Scientist: One arginine on a strand of this acyl-CoA thioesterase from Alphaproteobacteria touches two helices of a 94-residue minibinder. What surrounds it?

The target is MSEYYEQPLPIRTYDIDFAGIVSNIVFIRWLEDLRLGLLDEAYPLIRALAEDIAPILLSTRISYRRPVTIADPLVGRMRVAGLTRVRWRLAAEFSVNGAVHAEAEQEGLFMRLSTRRPIAIPEPIRRWHSG

The starting binder is MLKLKIDASDFKSKEEAAEFFDLAFDILFADDKEEVEEAKKKARKLGNTKIVTEYAEALYKIRKENGLSPDDDNEDALDAMNQLMKILQKLENQ

This is the structural model for those sequences.
């Protein structure tokens, strides 16, 4: 099982609707935060860009199980759930006190920036997933 | 430019389309000739329609005629991967 990247996710007044519940769209931003944090541990975005490589998302799926409110100590975590030669799948959970309030799955690939050609999953990602 | 058109409806499921995407990548860009041939064989078995099988043959032809390798950038190969990527995005968002 691959390692989770995890971070606290502060909730701000502009993240909630008038009912005091975090808006669904905010979770998309948090998924990006988690993905960037995961990349920093495995294959930093700045290094990838310097090597003419960029991550590209193909899809996102989110399931909202329980509402999250401004007082909740929200934690997000993300792991590489699977790899093929060219695609990677990410699994994420959003938890309050150990209870999952939302979960997500993302799928993507990496591209050579200059040509926009899909490439094999970079070795740093593959090593991080296996190690 | 690749003339053969493939669409999301040519696949039974998003899982089948994703598998075909992976096979297409190997047909066009894998270093190992055995991996290319294996990917071609799998793509033929995966095809539930004539168009999917013909598309796999067209990808193989692109590779053979253009001497593609992992570092080669061919417009027909890029167009093929872009078509398949759009299909994946469409199916994943349904």
């Amino acid at each position: 099982m691959s390692e989770y990247y995890e971070q606290p996710l502060p909730i701000r007044t502009y993240d909630i609707d008038f009912a005091g519940i975090v808006s669904n769209i905010v979770f998309i931003r948090w998924l990006e935060d988690l993905r960037l944090g995961l990349l920093d541990e495995a294959y930093p975005l700045i290094r990838a860009l310097a090597e003419d490589i960029a991550p590209i998302l193909l899809s996102t799926r989110i399931s909202y199980r329980r509402p999250v409110t401004i007082a909740d100590p929200l934690v997000g975590r993300m792991r590489v759930a699977g790899l093929t030669r060219v695609r990677w799948r990410l699994a994420a959970e959003f938890s309050v006190n150990g209870a999952v309030h939302a979960e997500a799955e993302q799928e993507g690939l990496f591209m050579r920036l200059s040509t926009r050609r899909p490439i094999a999953i970079p070795e740093p990602i593959r090593r991080w997933h296996s190690g | 430019m690749l003339k053969l058109k493939i669409d999301a409806s040519d696949f039974k499921s998003k899982e089948e389309a994703a598998e075909f995407f992976d096979l297409a990548f190997d047909i066009l860009f894998a270093d190992d000739k055995e991996e290319v041939e294996e990917a071609k064989k799998k793509a033929r078995k995966l095809g539930n329609t004539k168009i999917v099988t013909e598309y796999a043959e067209a990808l193989y032809k692109i590779r053979k005629e253009n001497g593609l390798s992992p570092d080669d950038d061919n417009e027909d190969a890029l167009d093929a991967m872009n078509q398949l990527m759009k299909i994946l995005q469409k199916l994943e968002n349904q």

Colleague: That is the target's Arg117, which meets binder Phe29 and Leu78. Along binder helix 1, Phe21 and Phe25 cover the surface around target Val86, while Asp22, Asp26 and helix 2's Glu35 pair with target Arg87 or Arg85. Helix 4 lies over target Leu58, Met111 and Pro118. These structures and all binding changes are computational predictions, not laboratory measurements.

Scientist: Does S69P with L88A improve or worsen binding?

Colleague: It is predicted to worsen it greatly. Binder Ser69, in a loop, grazes target Arg117, and Leu88 brushes target Leu58 and Arg87. Neither replacement keeps a steady contact. Such light contacts hardly explain the drop, though proline may distort the loop.

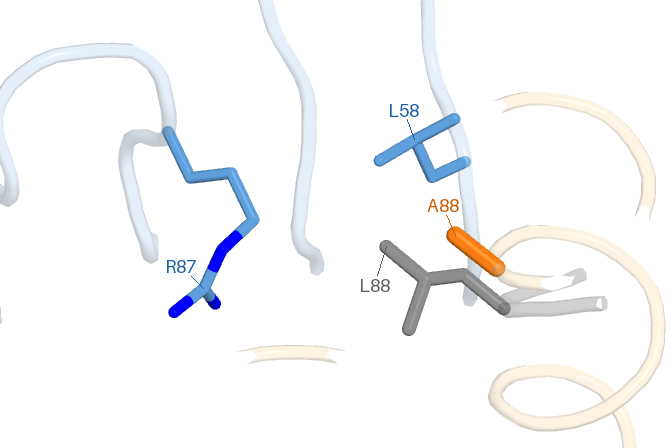
L88A beside target Leu58 and Arg87, with the old side chain gray, the new one orange and target residues blue. Only one of the repeated predictions is pictured each time, with dashes for its possible hydrogen bonds; the text follows the consensus of the predictions, so the two can differ.

Scientist: Where does a trial of F25Y, S69A, L78V and M85N stand against the baseline?

Colleague: Far behind in predicted binding. Binder Tyr25 adds a hydrogen bond to the target's Ala120 backbone, and Val78 still meets Arg117, which Ala69 leaves. Where Met85 rests against target Leu58 and Met111, Asn85 only skims Leu58 and Leu109. A polar amide probably suits that greasy patch poorly, though no replacement is isolated.

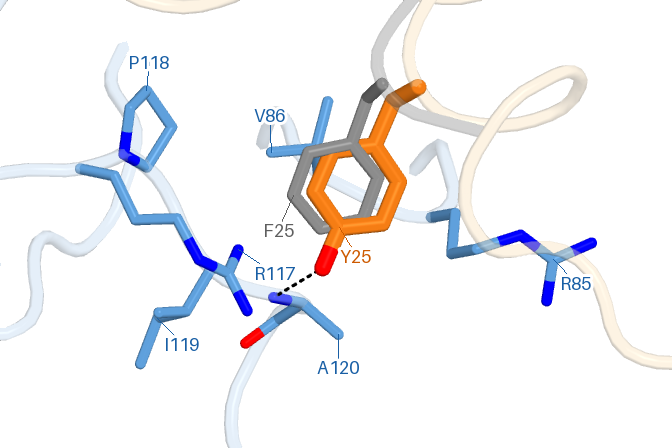
F25Y among target Arg85, Val86, Ile119 and Ala120.

Scientist: Do A18D and E75I make the association less stable?

Colleague: Yes, much less in the prediction, which finds no reliable binding arrangement. Binder Ala18 sits at the edge of target Arg87, and Glu75 has no lasting partner. Aspartate could pair with arginine in principle, but may fit badly here or weaken helix 1.

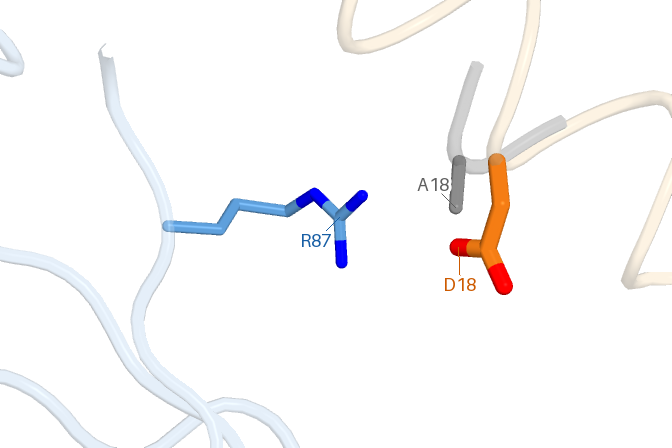
A18D near target Arg87, with the variant overlaid on the earlier pose.

Scientist: Can I order F29L, P70G, L88Y and Q89M without worrying about losing binding?

Colleague: No, predicted binding drops sharply. In the baseline, binder Phe29 and, faintly, Pro70 touch target Arg117, while Gln89 and, faintly, Leu88 touch Leu58. The variant cannot be placed with confidence, so losing the ring beside Arg117 is only one possible cause.

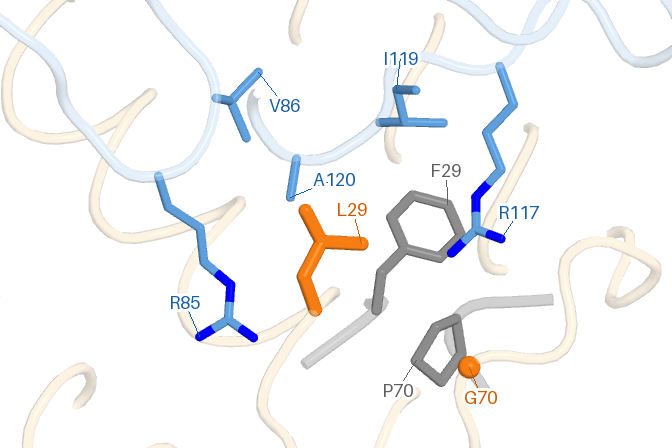
F29L and P70G with target Arg85, Arg117 and Ile119.

Scientist: Are D26Y and F29E expected to enhance or reduce affinity?

Colleague: They are expected to reduce it severely, so the starting design remains the baseline. The binder gives up Asp26's salt bridge to target Arg85 and Phe29's ring against Arg117. Either loss could matter, but the new contacts are too uncertain to read.

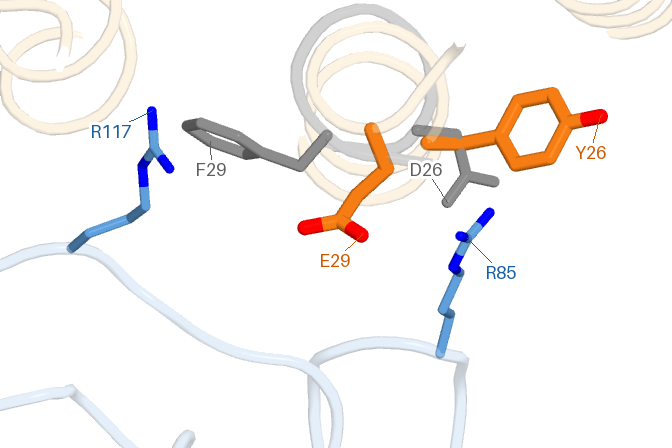
D26Y and F29E beside target Arg85 and Arg117.

Scientist: Would F25Y, F29W, G47A and M85I raise or lower binding?

Colleague: Raise it, by prediction, and this becomes the baseline. Binder Tyr25 keeps a ring against target Arg85, Val86 and Ile119 and hydrogen-bonds to the Ala120 backbone. The broader Trp29 spans target Arg117 and Pro118. Ile85 trades target Leu58 and Met111 for Leu109, while position 47 stays out of contact. Binder Gln89 and Glu92 also gain hydrogen bonds to the target backbone at Leu57 and Thr60. The aromatics plausibly help, but F25Y also appears in an earlier losing set, so credit belongs to the combination.

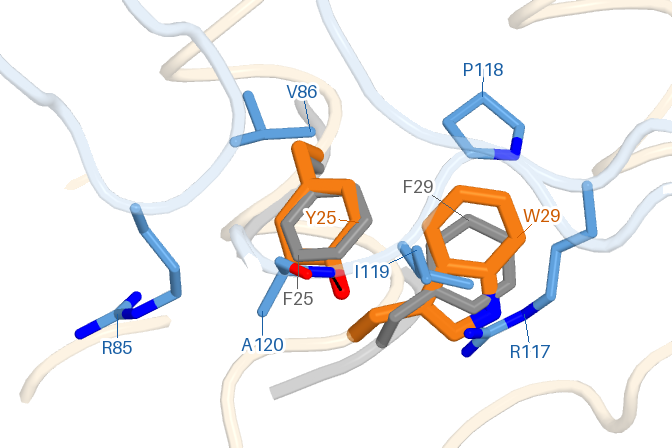
F25Y and F29W against target Val86, Arg117, Pro118 and Ala120.

Scientist: Does Y25K with N82Q improve binding or worsen it?

Colleague: It worsens modelled binding greatly, leaving no trustworthy pose. Binder Asn82 has no steady contact, so suspicion falls on Lys25, which removes the ring and puts a positive charge near target Arg85.

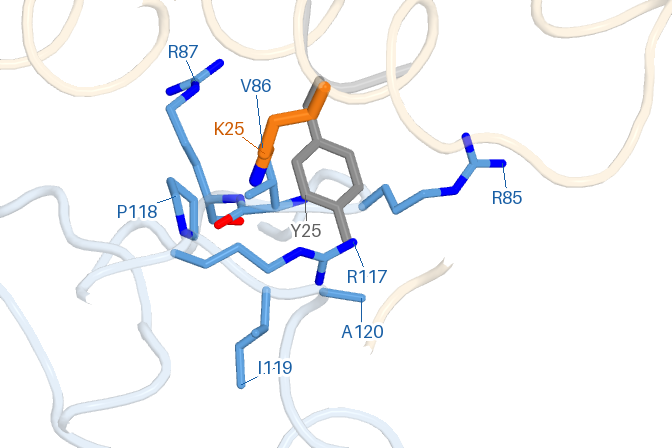
Y25K superimposed on the earlier pose, near target Arg85, Val86, Pro118 and Ala120.

Scientist: Where does F21M with I85F stand relative to the baseline?

Colleague: Far behind, the prediction says. Binder Met21 keeps target Leu109 and Pro118 but loses Phe21's contacts with Val86 and Arg87. Phe85 reaches beyond target Leu109 to Leu58, Met111 and Pro118. Despite some gains nearby, binder Tyr25 and Trp29 both leave Pro118, and the hydrogen bond to target Ala120 disappears. The bulky ring may be displacing its neighbours.

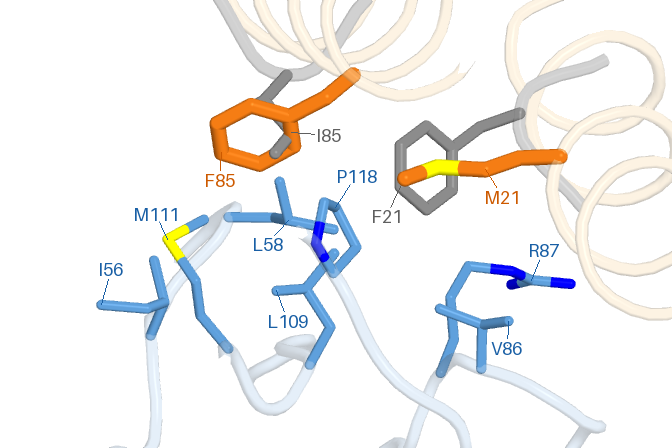
F21M and I85F among target Leu58, Val86, Leu109, Met111 and Pro118.

Scientist: Do P70K and L88F make the complex less stable?

Colleague: Yes, it is computed to be less stable. The backbones of binder Lys70 and Asp72 gain hydrogen bonds to target Arg117, but Asp72 loses its salt bridge there, and Gln89 its bond to target Leu57. Phe88 meets target Leu58 just as leucine does. Extra bulk, or lysine's charge near an arginine, could be responsible.

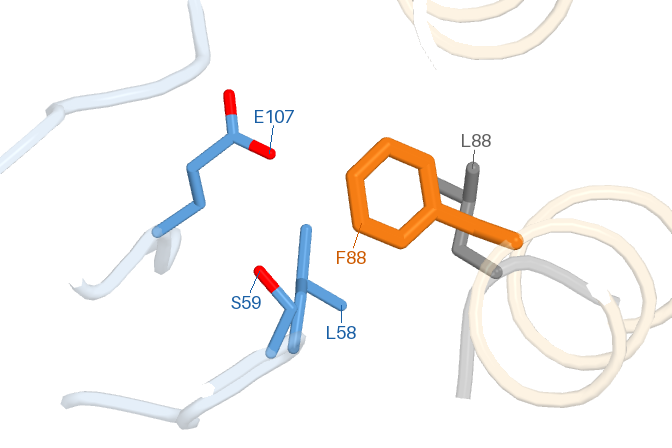
L88F beside target Leu58, Ser59 and Glu107.

Scientist: Can I order K14Y with P70S without fear of losing binding?

Colleague: Yes, binding is predicted to improve, and both join the baseline. Binder Lys14 merely grazes target Ser59, whereas Tyr14 lies against Ser59 and Glu107 and hydrogen-bonds to both, plausibly anchoring helix 1. Binder Glu15 pairs with target Arg61, and Ala18 settles against Arg87. Ser70 and Asp72 make backbone hydrogen bonds to target Arg117 as Asp72's salt bridge goes. The previous trial shares that exchange, so it is unlikely to explain the gain alone.

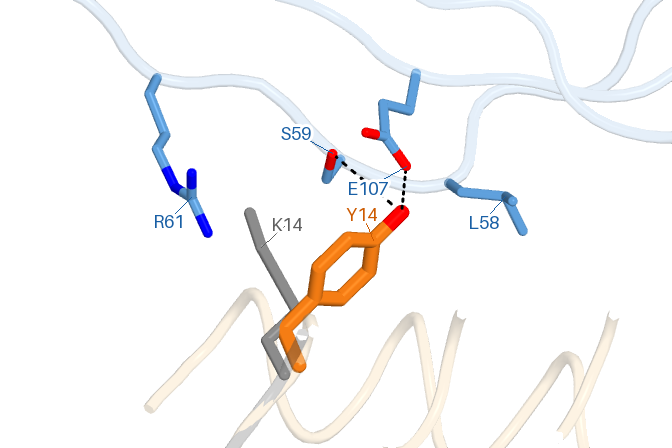
K14Y with target Ser59, Arg61 and Glu107.

Scientist: Should I expect Q89K and E92L to enhance or reduce affinity?

Colleague: Expect a reduction. Both helix 4 positions lose their hydrogen bonds to the target backbone, at Leu57 and Thr60, and leucine's side chain cannot form one. Binder Tyr14 also loosens from target Ser59 and Glu107, and Trp29 from Pro118, so the cost may be spread across the interface.

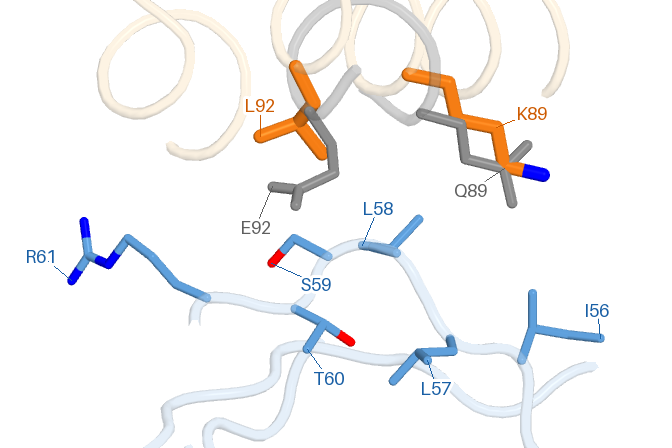
Q89K and E92L along target Leu57, Ser59 and Thr60.

Scientist: Would L88P with E92F raise or lower binding?

Colleague: Lower it steeply, according to the prediction, with no dependable placement. In the baseline, binder Leu88 covers target Leu58, and Glu92 meets Ser59 and Thr60. Proline lacks the backbone hydrogen a helix needs, so it may disrupt that whole stretch.

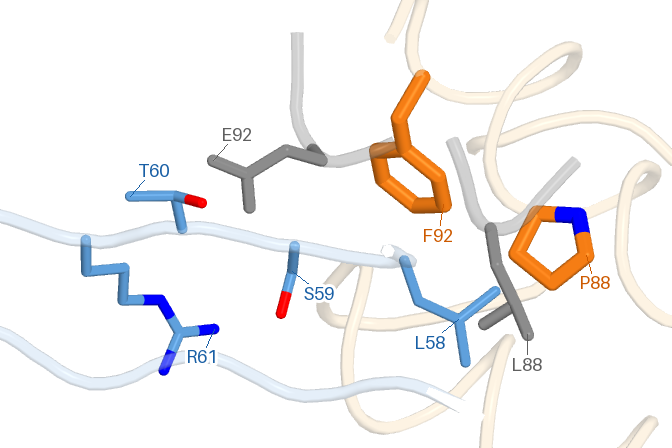
L88P and E92F overlaid on the earlier pose, beside target Leu58, Ser59 and Thr60.

Scientist: Can you tell me whether D72S with L78I improves or worsens binding?

Colleague: It improves predicted binding and becomes the baseline. Binder Ser72 keeps the loop's backbone hydrogen bond to target Arg117, and Ile78 leans on that arginine as leucine does. Binder Glu15 even loses its salt bridge to target Arg61. These contacts do not explain the gain.

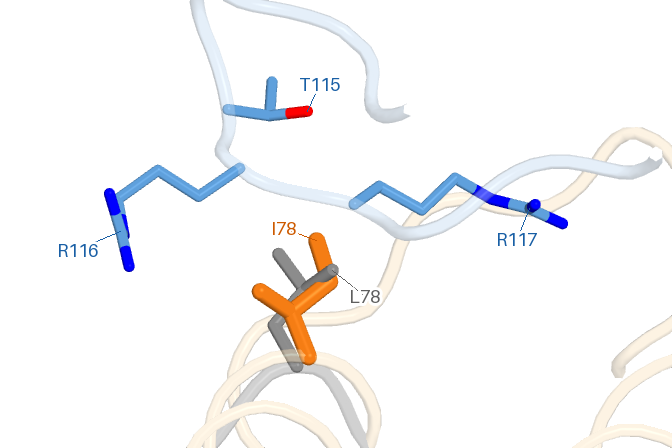
L78I near target Thr115, Arg116 and Arg117.

Scientist: Where does a trial of F21K and E35F stand?

Colleague: Far behind the baseline in modelled binding, and its pose is unresolved. Binder Phe21 nestles among target Val86, Arg87, Leu109 and Pro118, probably a poor home for lysine's charge. E35F also removes a salt bridge to target Arg85.

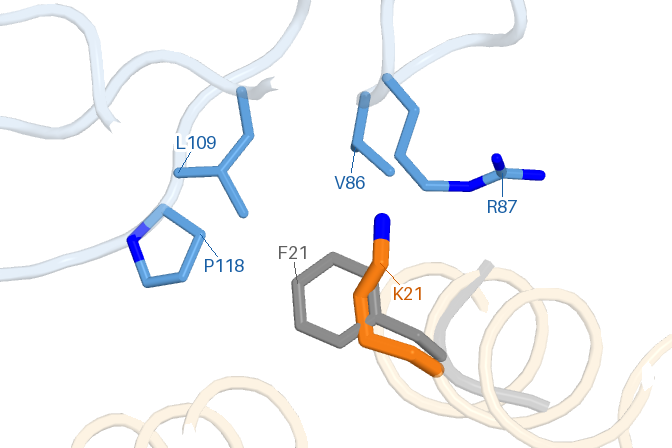
F21K placed on the earlier pose, among target Val86, Arg87, Leu109 and Pro118.

Scientist: Do K41E and Q89M make the association less stable?

Colleague: No, predicted stability is about the same, and the baseline stays. Binder position 41, on helix 2, has no steady contact either way. Met89 exchanges the hydrogen bond to target Leu57 for glancing contacts with Ile56, Leu57 and Leu58, suggesting that this bond is dispensable.

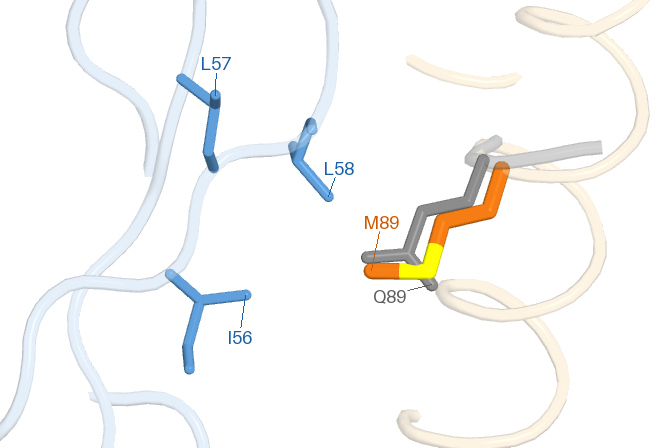
Q89M beside target Ile56, Leu57 and Leu58.

Scientist: Can I order Y14M, D26W, E35Q and D71Y without risking binding?

Colleague: No, a large drop is predicted, with no convincing pose. The binder loses Tyr14's hydroxyl at target Ser59 and Glu107, along with both acids that pair with Arg85. Its Asp71 only brushes target Arg117, so those losses seem the likelier causes.

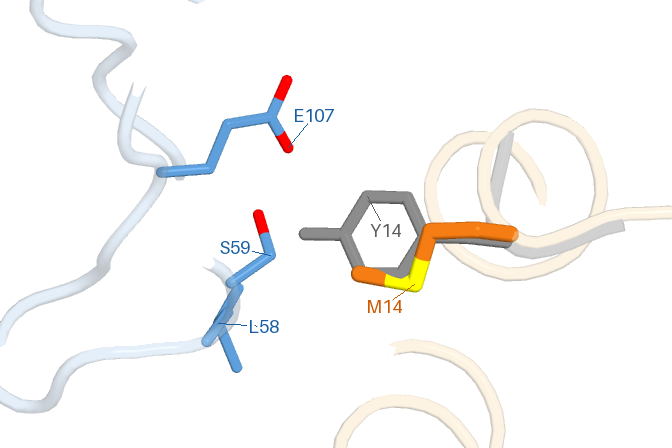
Y14M superimposed on the earlier pose, near target Leu58, Ser59 and Glu107.

Scientist: Which design comes out best overall?

Colleague: The one carrying K14Y, F25Y, F29W, G47A, P70S, D72S, L78I and M85I. Its predicted binding is far better than the starting design's, and its interface is confidently modelled.

Its sequence is MLKLKIDASDFKSYEEAAEFFDLAYDILWADDKEEVEEAKKKARKLANTKIVTEYAEALYKIRKENGLSSDSDNEDAIDAMNQLIKILQKLENQ

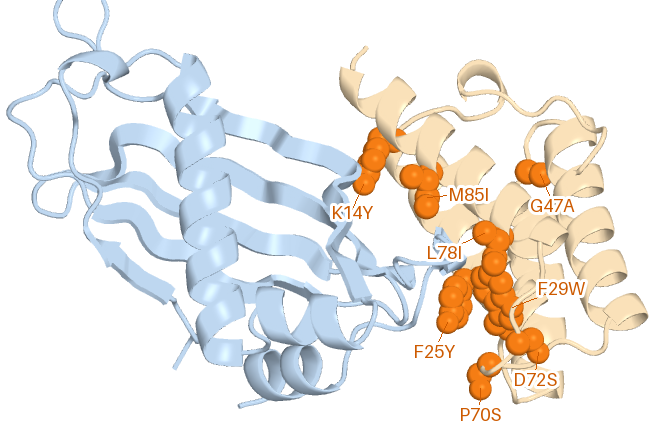
The whole final complex, with the target pale blue, the binder pale orange and side chains that differ from the start as orange spheres.

Scientist: So what does this target want from a binder?

Colleague: The predictions favor an aromatic face on helix 1. Phe21 covers target Val86 and Leu109, Trp29 spans Arg117 and Pro118, and tyrosines at binder positions 14 and 25 combine packing with hydrogen bonds. Acids at binder positions 22, 26 and 35 answer the target's Arg87 and Arg85. Target Arg117 is further enclosed by the binder's Tyr25, Asp73, Ile78 and the backbones of Ser70 and Ser72. On helix 4, medium-sized hydrophobic residues, Met81, Ile85 and Leu88, suit target Pro118, Leu109 and Leu58.

The predictions argue against charges at binder positions 21, 25 and 29, stripping the acids that face target Arg85, a polar or bulky residue at binder position 85, and proline within helix 4. Every trial combines replacements, so each of these preferences remains an inference.